Side-chain replacements in a minibinder against a DinB family protein

The target is a DinB family protein from Bacteroidota.

Target sequence: MSLKTLITNSVDYNVWVTEQLVTWLQSFDEELLYKECLSSFSSIAKTLKHISDTQLYWSAMIRGTAIPSFDYMATEVDIKTEMENLVNEAKLLATYVKENEEGMSETYLIESEWFSSNFPKYEYLQHLIIHTTYHRGQIVTIGHHVKGKKAPMMDYNFWNVMSQQAT

Starting binder sequence: GEKLYEKIKTPKDALDVLDMFDNKDIDIEDILDSNYQEKLFKTIEEAIEEVEDEEEREEFLKKYKKFRKRANEAMILFR

Predicted structure:
């Protein structure tokens, strides 16, 4: 498997799994999405907002577009908007990456008051995928705690096998 | 060590937190817990509301917005 294949699979999987997650969450009684539960973020809605904000940030940095202005003072989550933003951003990122595969090997310097890093863009893409996966696991766990419906199969290997059979 | 919100005993302690990023007094892990952030933010907001002088209260509110922006950036980058 080439680096090109790995990068393409990563963004295509991210689109698919994001759609699986959003479709599953849309099956909930909406109040359950806001129900407080002990976790890194205290509800599905807050966790999804964090995933969405983080993906918007890293996607904009990878694509070289303006970082969105976040409403850091907001006290409530508009979960329908966050679901739409998350799906749309996953698709934008996948399109960009597939049209700019060679550019993904170019190093990109991040400097902030917290750290400095200088890695190829595909390393930041891997961070986005791993980070989203980590918090998606938290959403599944909160879903159990609030007695939501059973989560769908979201394994990367399942998607990859399914995608090979479709070829 | 003792968590940041456990060190806040007075409204002045809460308002002093607003300068901790610039003073480098803050342990970033104290900021990277969303549940602790919520308690911390509420405590700071209550302290700001108790400031009697309107001009001084508005200055603390400006500092608070800057603090929230930096805390949000830290969450995006590290959590």

All structures and binding changes here are computed predictions for each variant, not measurements.

1. Leucine is put in place of binder Tyr64, which rests against target Met73. Predicted affinity slips, and the starting design is retained. Leu64 makes no steady target contact, and binder Lys65 also leaves Met73, suggesting that the smaller side chain covers the methionine less well.

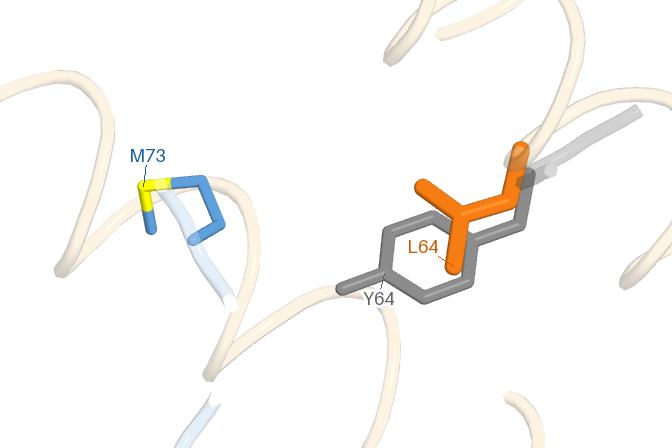
Leucine in place of Tyr64 near target Met73, with the old side chain gray, the new one orange and target residues blue. Dashes in these pictures mark polar contacts in a single prediction; the description keeps to bonds found in a majority of the models.

2. Isoleucine takes the place of binder Leu18, which has no steady target contact. The binder is predicted to bind more tightly, and this becomes the best design so far. Ile18 also stays off the target, but binder Lys24 gains a hydrogen bond to the backbone of target Glu113, so the effect may be indirect.

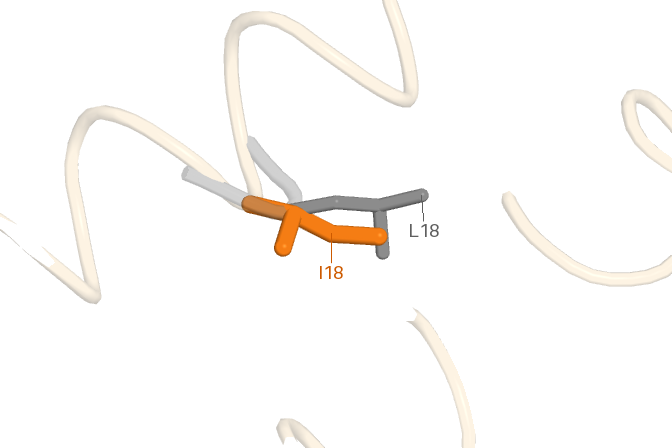
Isoleucine in place of Leu18, with no target residue close enough to draw.

3. Aspartate is put in place of binder Asn35, which hydrogen-bonds to the backbone of target Ser39. In predicted binding, the variant is far inferior to the best design so far and is discarded. Asp35 only grazes target Ser42, and the bond from binder Lys24 disappears. This target loop may tolerate a neutral amide better than a negative charge.

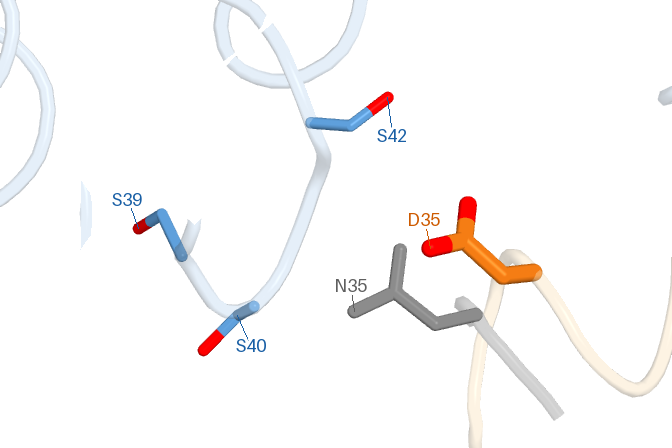
Aspartate in place of Asn35, with target Ser39, Ser40 and Ser42.

4. Alanine takes the place of the binder's terminal Arg79, whose backbone hydrogen-bonds to target His50, His131 and His135. With this replacement, modelled affinity falls, and it is not kept. Ala79 retains those bonds, but binder Tyr64 and Lys65 leave target Met73, and binder Arg68 stops leaning on target Tyr72. The cost may lie in these distant changes.

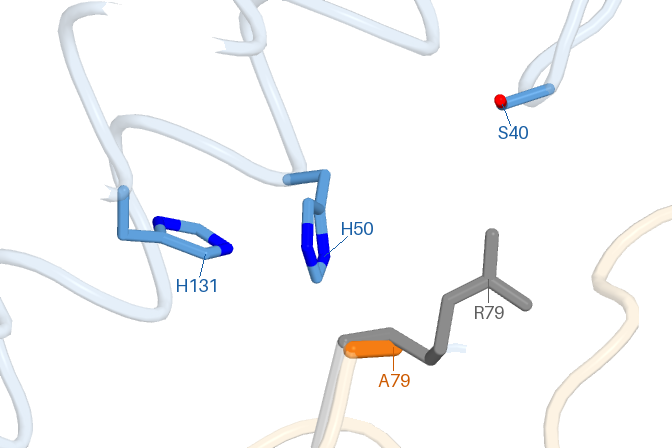
Alanine in place of Arg79, with target Ser40, His50 and His131.

5. The binder receives glutamate in place of Ser34, aspartate in place of Asn35, lysine in place of Arg68 and glycine in place of Arg79. The old residues touch, respectively, target Phe41, Ser39, Tyr72 and Met73, and the histidine cluster. The variant is expected to bind far more loosely and is dropped. Glu34 and Lys68 form salt bridges with target Lys46 and Asp71, but the bonds to target Ser39 and Tyr72 are lost, and Gly79 holds only His131. Asp35, harmful alone, may contribute, though the effects cannot be separated.

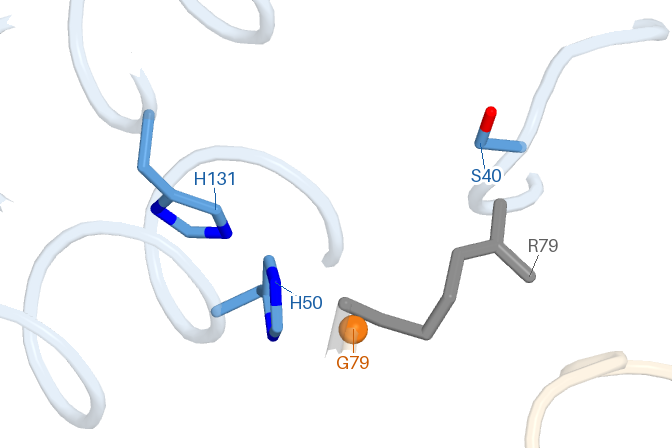
Glycine in place of Arg79, with target Ser40, His50 and His131.

6. Phenylalanine is put in place of binder Asn72, which lies against target Tyr72. This makes the binder superior in predicted binding, and the variant becomes the best design so far. Phe72 reaches target Asp53 and Phe70 as well as Tyr72. Its ring probably covers this largely aromatic patch better than a small polar amide can.

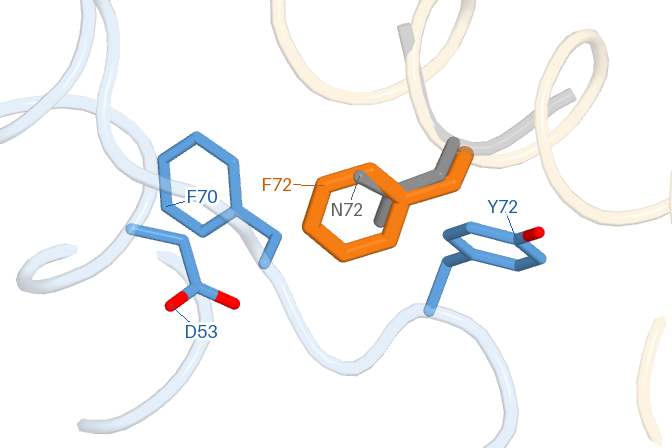
Phenylalanine in place of Asn72, with target Asp53, Phe70 and Tyr72.

7. Asparagine takes the place of binder Leu77, which nestles among target Tyr57, Trp58, Trp114 and Phe115. Predicted affinity drops steeply, so leucine stays. Asn77 touches only Phe115, and nearby contacts rearrange, with binder Phe21 leaving Trp114. A short polar side chain probably leaves this hydrophobic pocket underfilled.

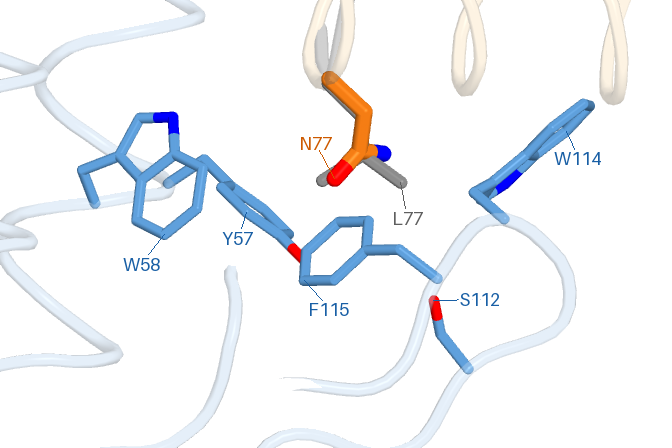
Asparagine in place of Leu77, with target Tyr57, Trp58, Ser112, Trp114 and Phe115.

8. Leucine is put in place of binder Glu38, which forms a salt bridge with target Lys46. The binder is computed to bind more loosely, and the replacement is discarded. Leu38 merely brushes the lysine. It offers neither charge nor hydrogen bonding, which likely suits this polar spot poorly.

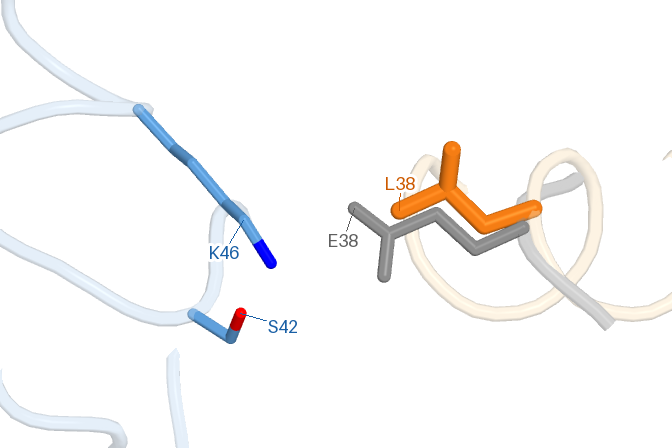
Leucine in place of Glu38, with target Ser42 and Lys46.

9. Alanine in place of binder Arg79, whose backbone binds the target histidines, is tested again, now alongside Phe72. Predicted binding is on par with the best design so far, which stands. The backbone bonds persist, and this time no contacts are lost elsewhere. The arginine side chain appears dispensable in this setting.

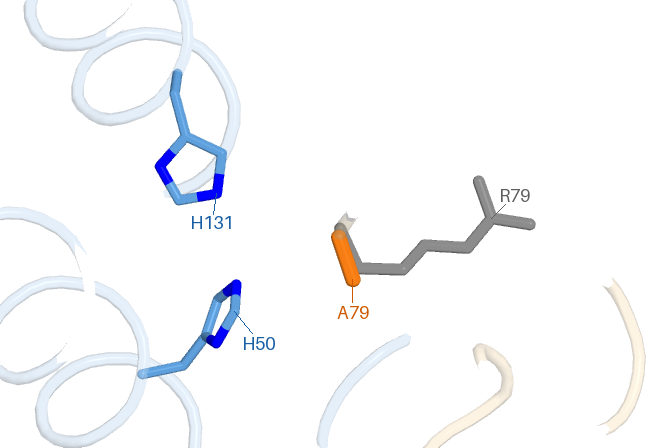
Alanine in place of Arg79, with target His50 and His131.

10. Phenylalanine takes the place of binder Leu77 in the target's aromatic pocket. Modelled affinity is preserved, and the replacement is not adopted. Phe77 touches the same residues as leucine, while binder Arg79 trades its bond to target His50 for one to Ser40. The pocket seems to accept either hydrophobic side chain.

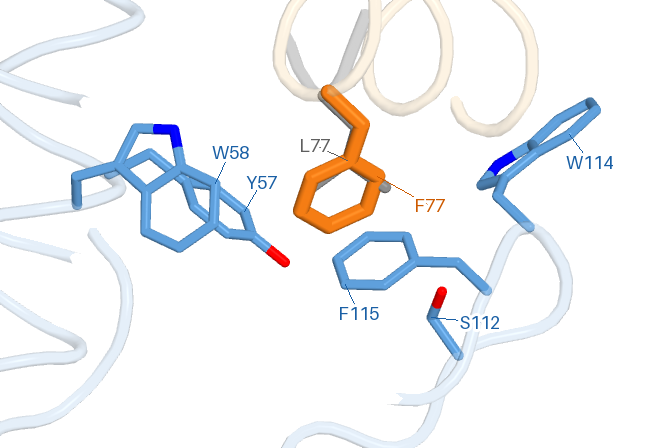
Phenylalanine in place of Leu77, with target Tyr57, Trp58, Ser112, Trp114 and Phe115.

11. The binder receives lysine in place of both Glu46 and Glu55, phenylalanine in place of Leu77 and leucine in place of Phe78. Neither glutamate steadily contacts the target, whereas Leu77 occupies the pocket and Phe78 meets target Trp114 and Phe115. The variant is predicted to bind more tightly and becomes the best design so far, with all its replacements.

The lysines stay off the target. Phe77 now also reaches target Met61 and Ser112, while Leu78 keeps only Trp114. Binder Arg68 bonds to the backbone of target Ala74, and the backbone of binder Ile76 to target Trp58, although binder Asn35 loses its bond to Ser39. The smaller Leu78 may let Phe77 settle deeper, but no single replacement can be credited.

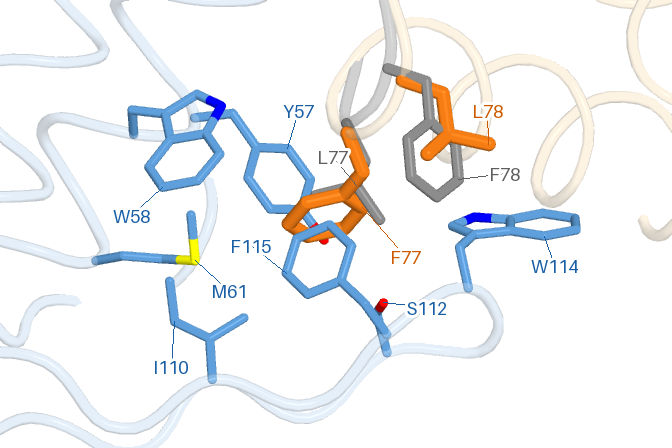
Phenylalanine in place of Leu77 and leucine in place of Phe78, with target Tyr57, Trp58, Met61, Ile110, Ser112, Trp114 and Phe115.

12. Arginine is put in place of binder Lys65, which lies along target Met73. The variant is predicted to match the best design so far and is set aside. Arg65 keeps the contact, probably because either long side chain can lie against methionine.

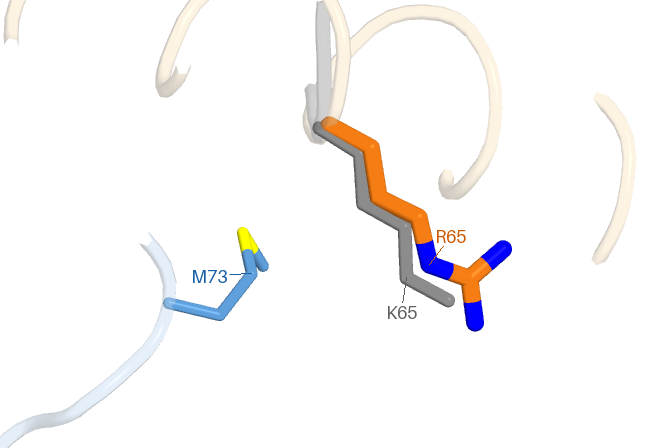
Arginine in place of Lys65, with target Met73.

13. The binder receives alanine in place of Ser34, arginine in place of Lys65, leucine in place of Ala71 and glutamine in place of Arg79. Ser34 touches target Phe41, Lys65 touches Met73, Ala71 has no steady partner, and the Arg79 backbone binds His131 and His135. Predicted affinity holds level, and none is kept. Those contacts survive, and bonds to target His50 and Ser39 return as the bond to Ala74 is lost, so small changes may cancel.

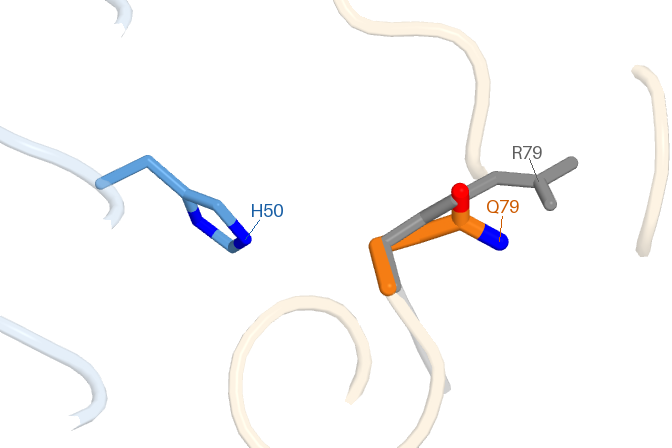
Glutamine in place of Arg79, with target His50.

14. Glutamine alone takes the place of binder Arg79, beside target His131 and His135. The binder is expected to bind as before, and arginine is retained. Gln79 keeps both backbone bonds and adds one to target His50, again suggesting that the main chain does the work here.

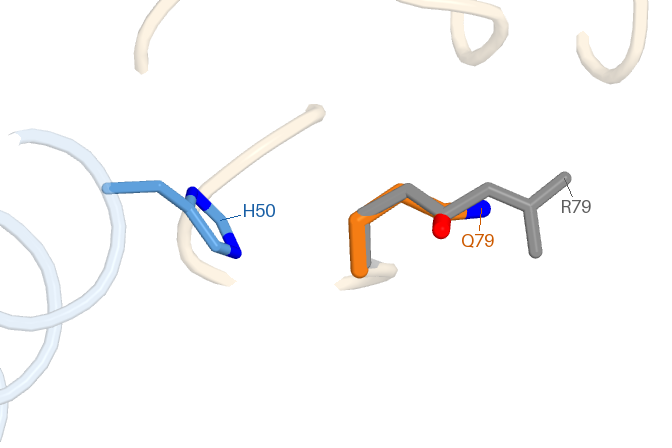
Glutamine in place of Arg79, with target His50.

15. Glutamate is put in place of binder Arg68, which hydrogen-bonds to the backbone of target Tyr72 and Ala74 and rests on Tyr72 and Met73. In predicted binding, the variant is far inferior to the best design so far and is dropped. Glu68 still touches Tyr72 and Met73, but both hydrogen bonds vanish, as does the bond from binder Ile76 to target Trp58. The likely cause is that a carboxylate cannot donate hydrogen bonds to backbone carbonyls as arginine does.

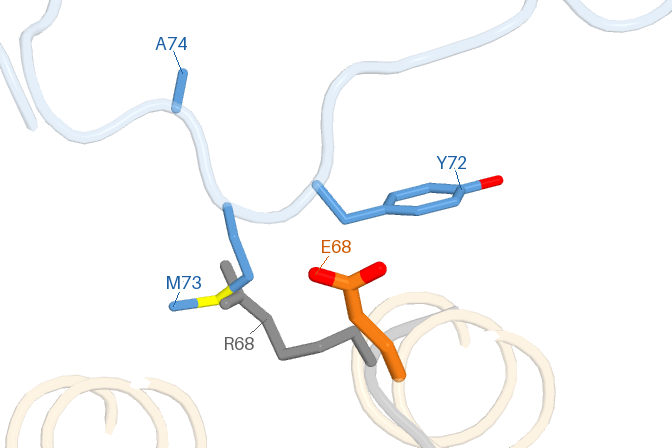
Glutamate in place of Arg68, with target Tyr72, Met73 and Ala74.

16. The binder receives valine in place of Ile28, alanine in place of Ser34, asparagine in place of Glu38 and tryptophan in place of Arg70. Ile28 and Ser34 touch target Trp114 and Phe41, while Glu38 and Arg70 form salt bridges with target Lys46 and Glu113. Computed affinity is maintained, and the set is not adopted. Val28 and Ala34 keep their partners, but both salt bridges go. Trp70 hydrogen-bonds to Glu113 and lies against it and Trp114, perhaps offsetting the losses.

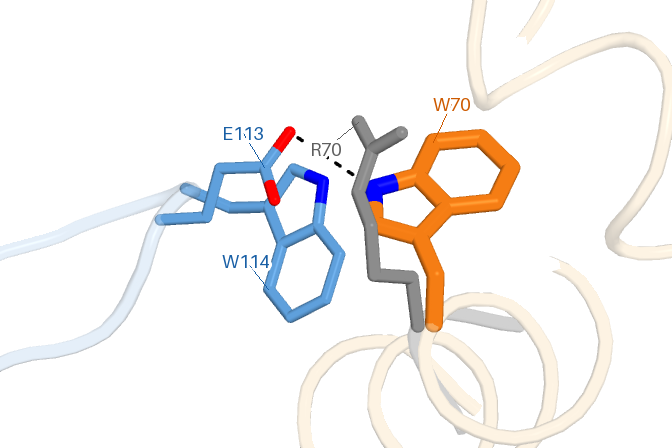
Tryptophan in place of Arg70, with target Glu113 and Trp114.

17. Leucine takes the place of binder Glu73, which hydrogen-bonds to target Tyr57. The binder is predicted to bind about as tightly, and glutamate stays. Leu73 sits against Tyr57 and target Trp114, while binder Ile28 leaves Trp114. The new hydrophobic contact may roughly balance what is lost.

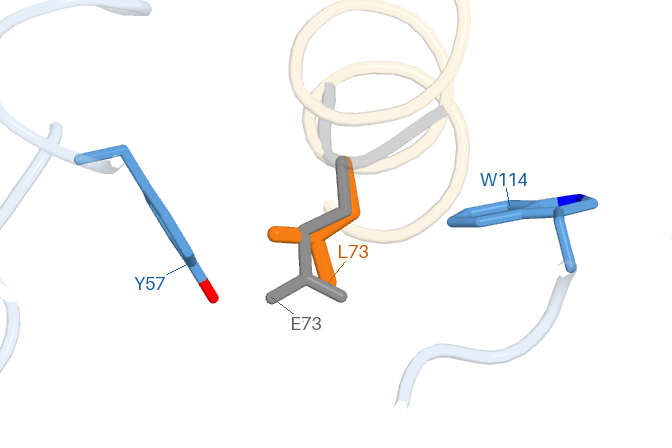
Leucine in place of Glu73, with target Tyr57 and Trp114.

18. Glycine is put in place of binder Lys24, a loop residue that now only skims target Glu113. The variant is modelled as equal in binding to the best design so far and is not kept. Gly24 has no steady target contact, and so faint an interaction probably contributed little.

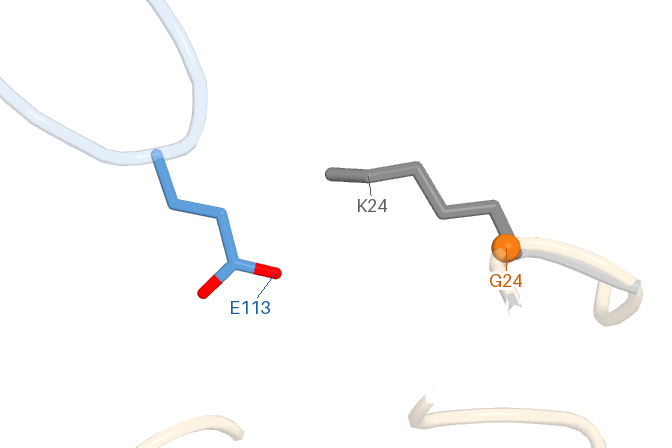
Glycine in place of Lys24, with target Glu113.

The best design overall is variant 11, predicted to bind far better than the starting design, with a confidently modelled interface. It carries Ile18, Lys46, Lys55, Phe72, Phe77 and Leu78.

Final binder sequence: GEKLYEKIKTPKDALDVIDMFDNKDIDIEDILDSNYQEKLFKTIEKAIEEVEDEKEREEFLKKYKKFRKRAFEAMIFLR

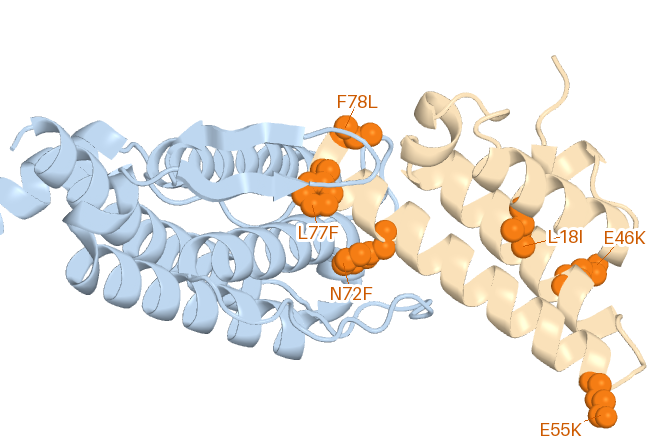
The final complex, with the target pale blue, the binder pale orange and side chains that differ from the start as orange spheres.

The predictions favor a binder whose last helix covers the target's aromatic surface. Binder position 77 needs a large hydrophobic side chain, leucine or phenylalanine, among target Tyr57, Trp58, Trp114 and Phe115, and position 72 benefits from phenylalanine against target Phe70 and Tyr72. Arginine is favored at binder position 68 for bonding to the target backbone, tyrosine at 64 beside target Met73, and glutamate over leucine at 38 opposite target Lys46.

The binder's terminal residue meets the target histidines through its backbone, and its side chain appears to matter little once Phe72 is present. Binder positions 24, 65 and 73 also tolerate the replacements tested. The predictions argue most strongly against a small polar residue at binder position 77 and a negative charge at 35 or 68.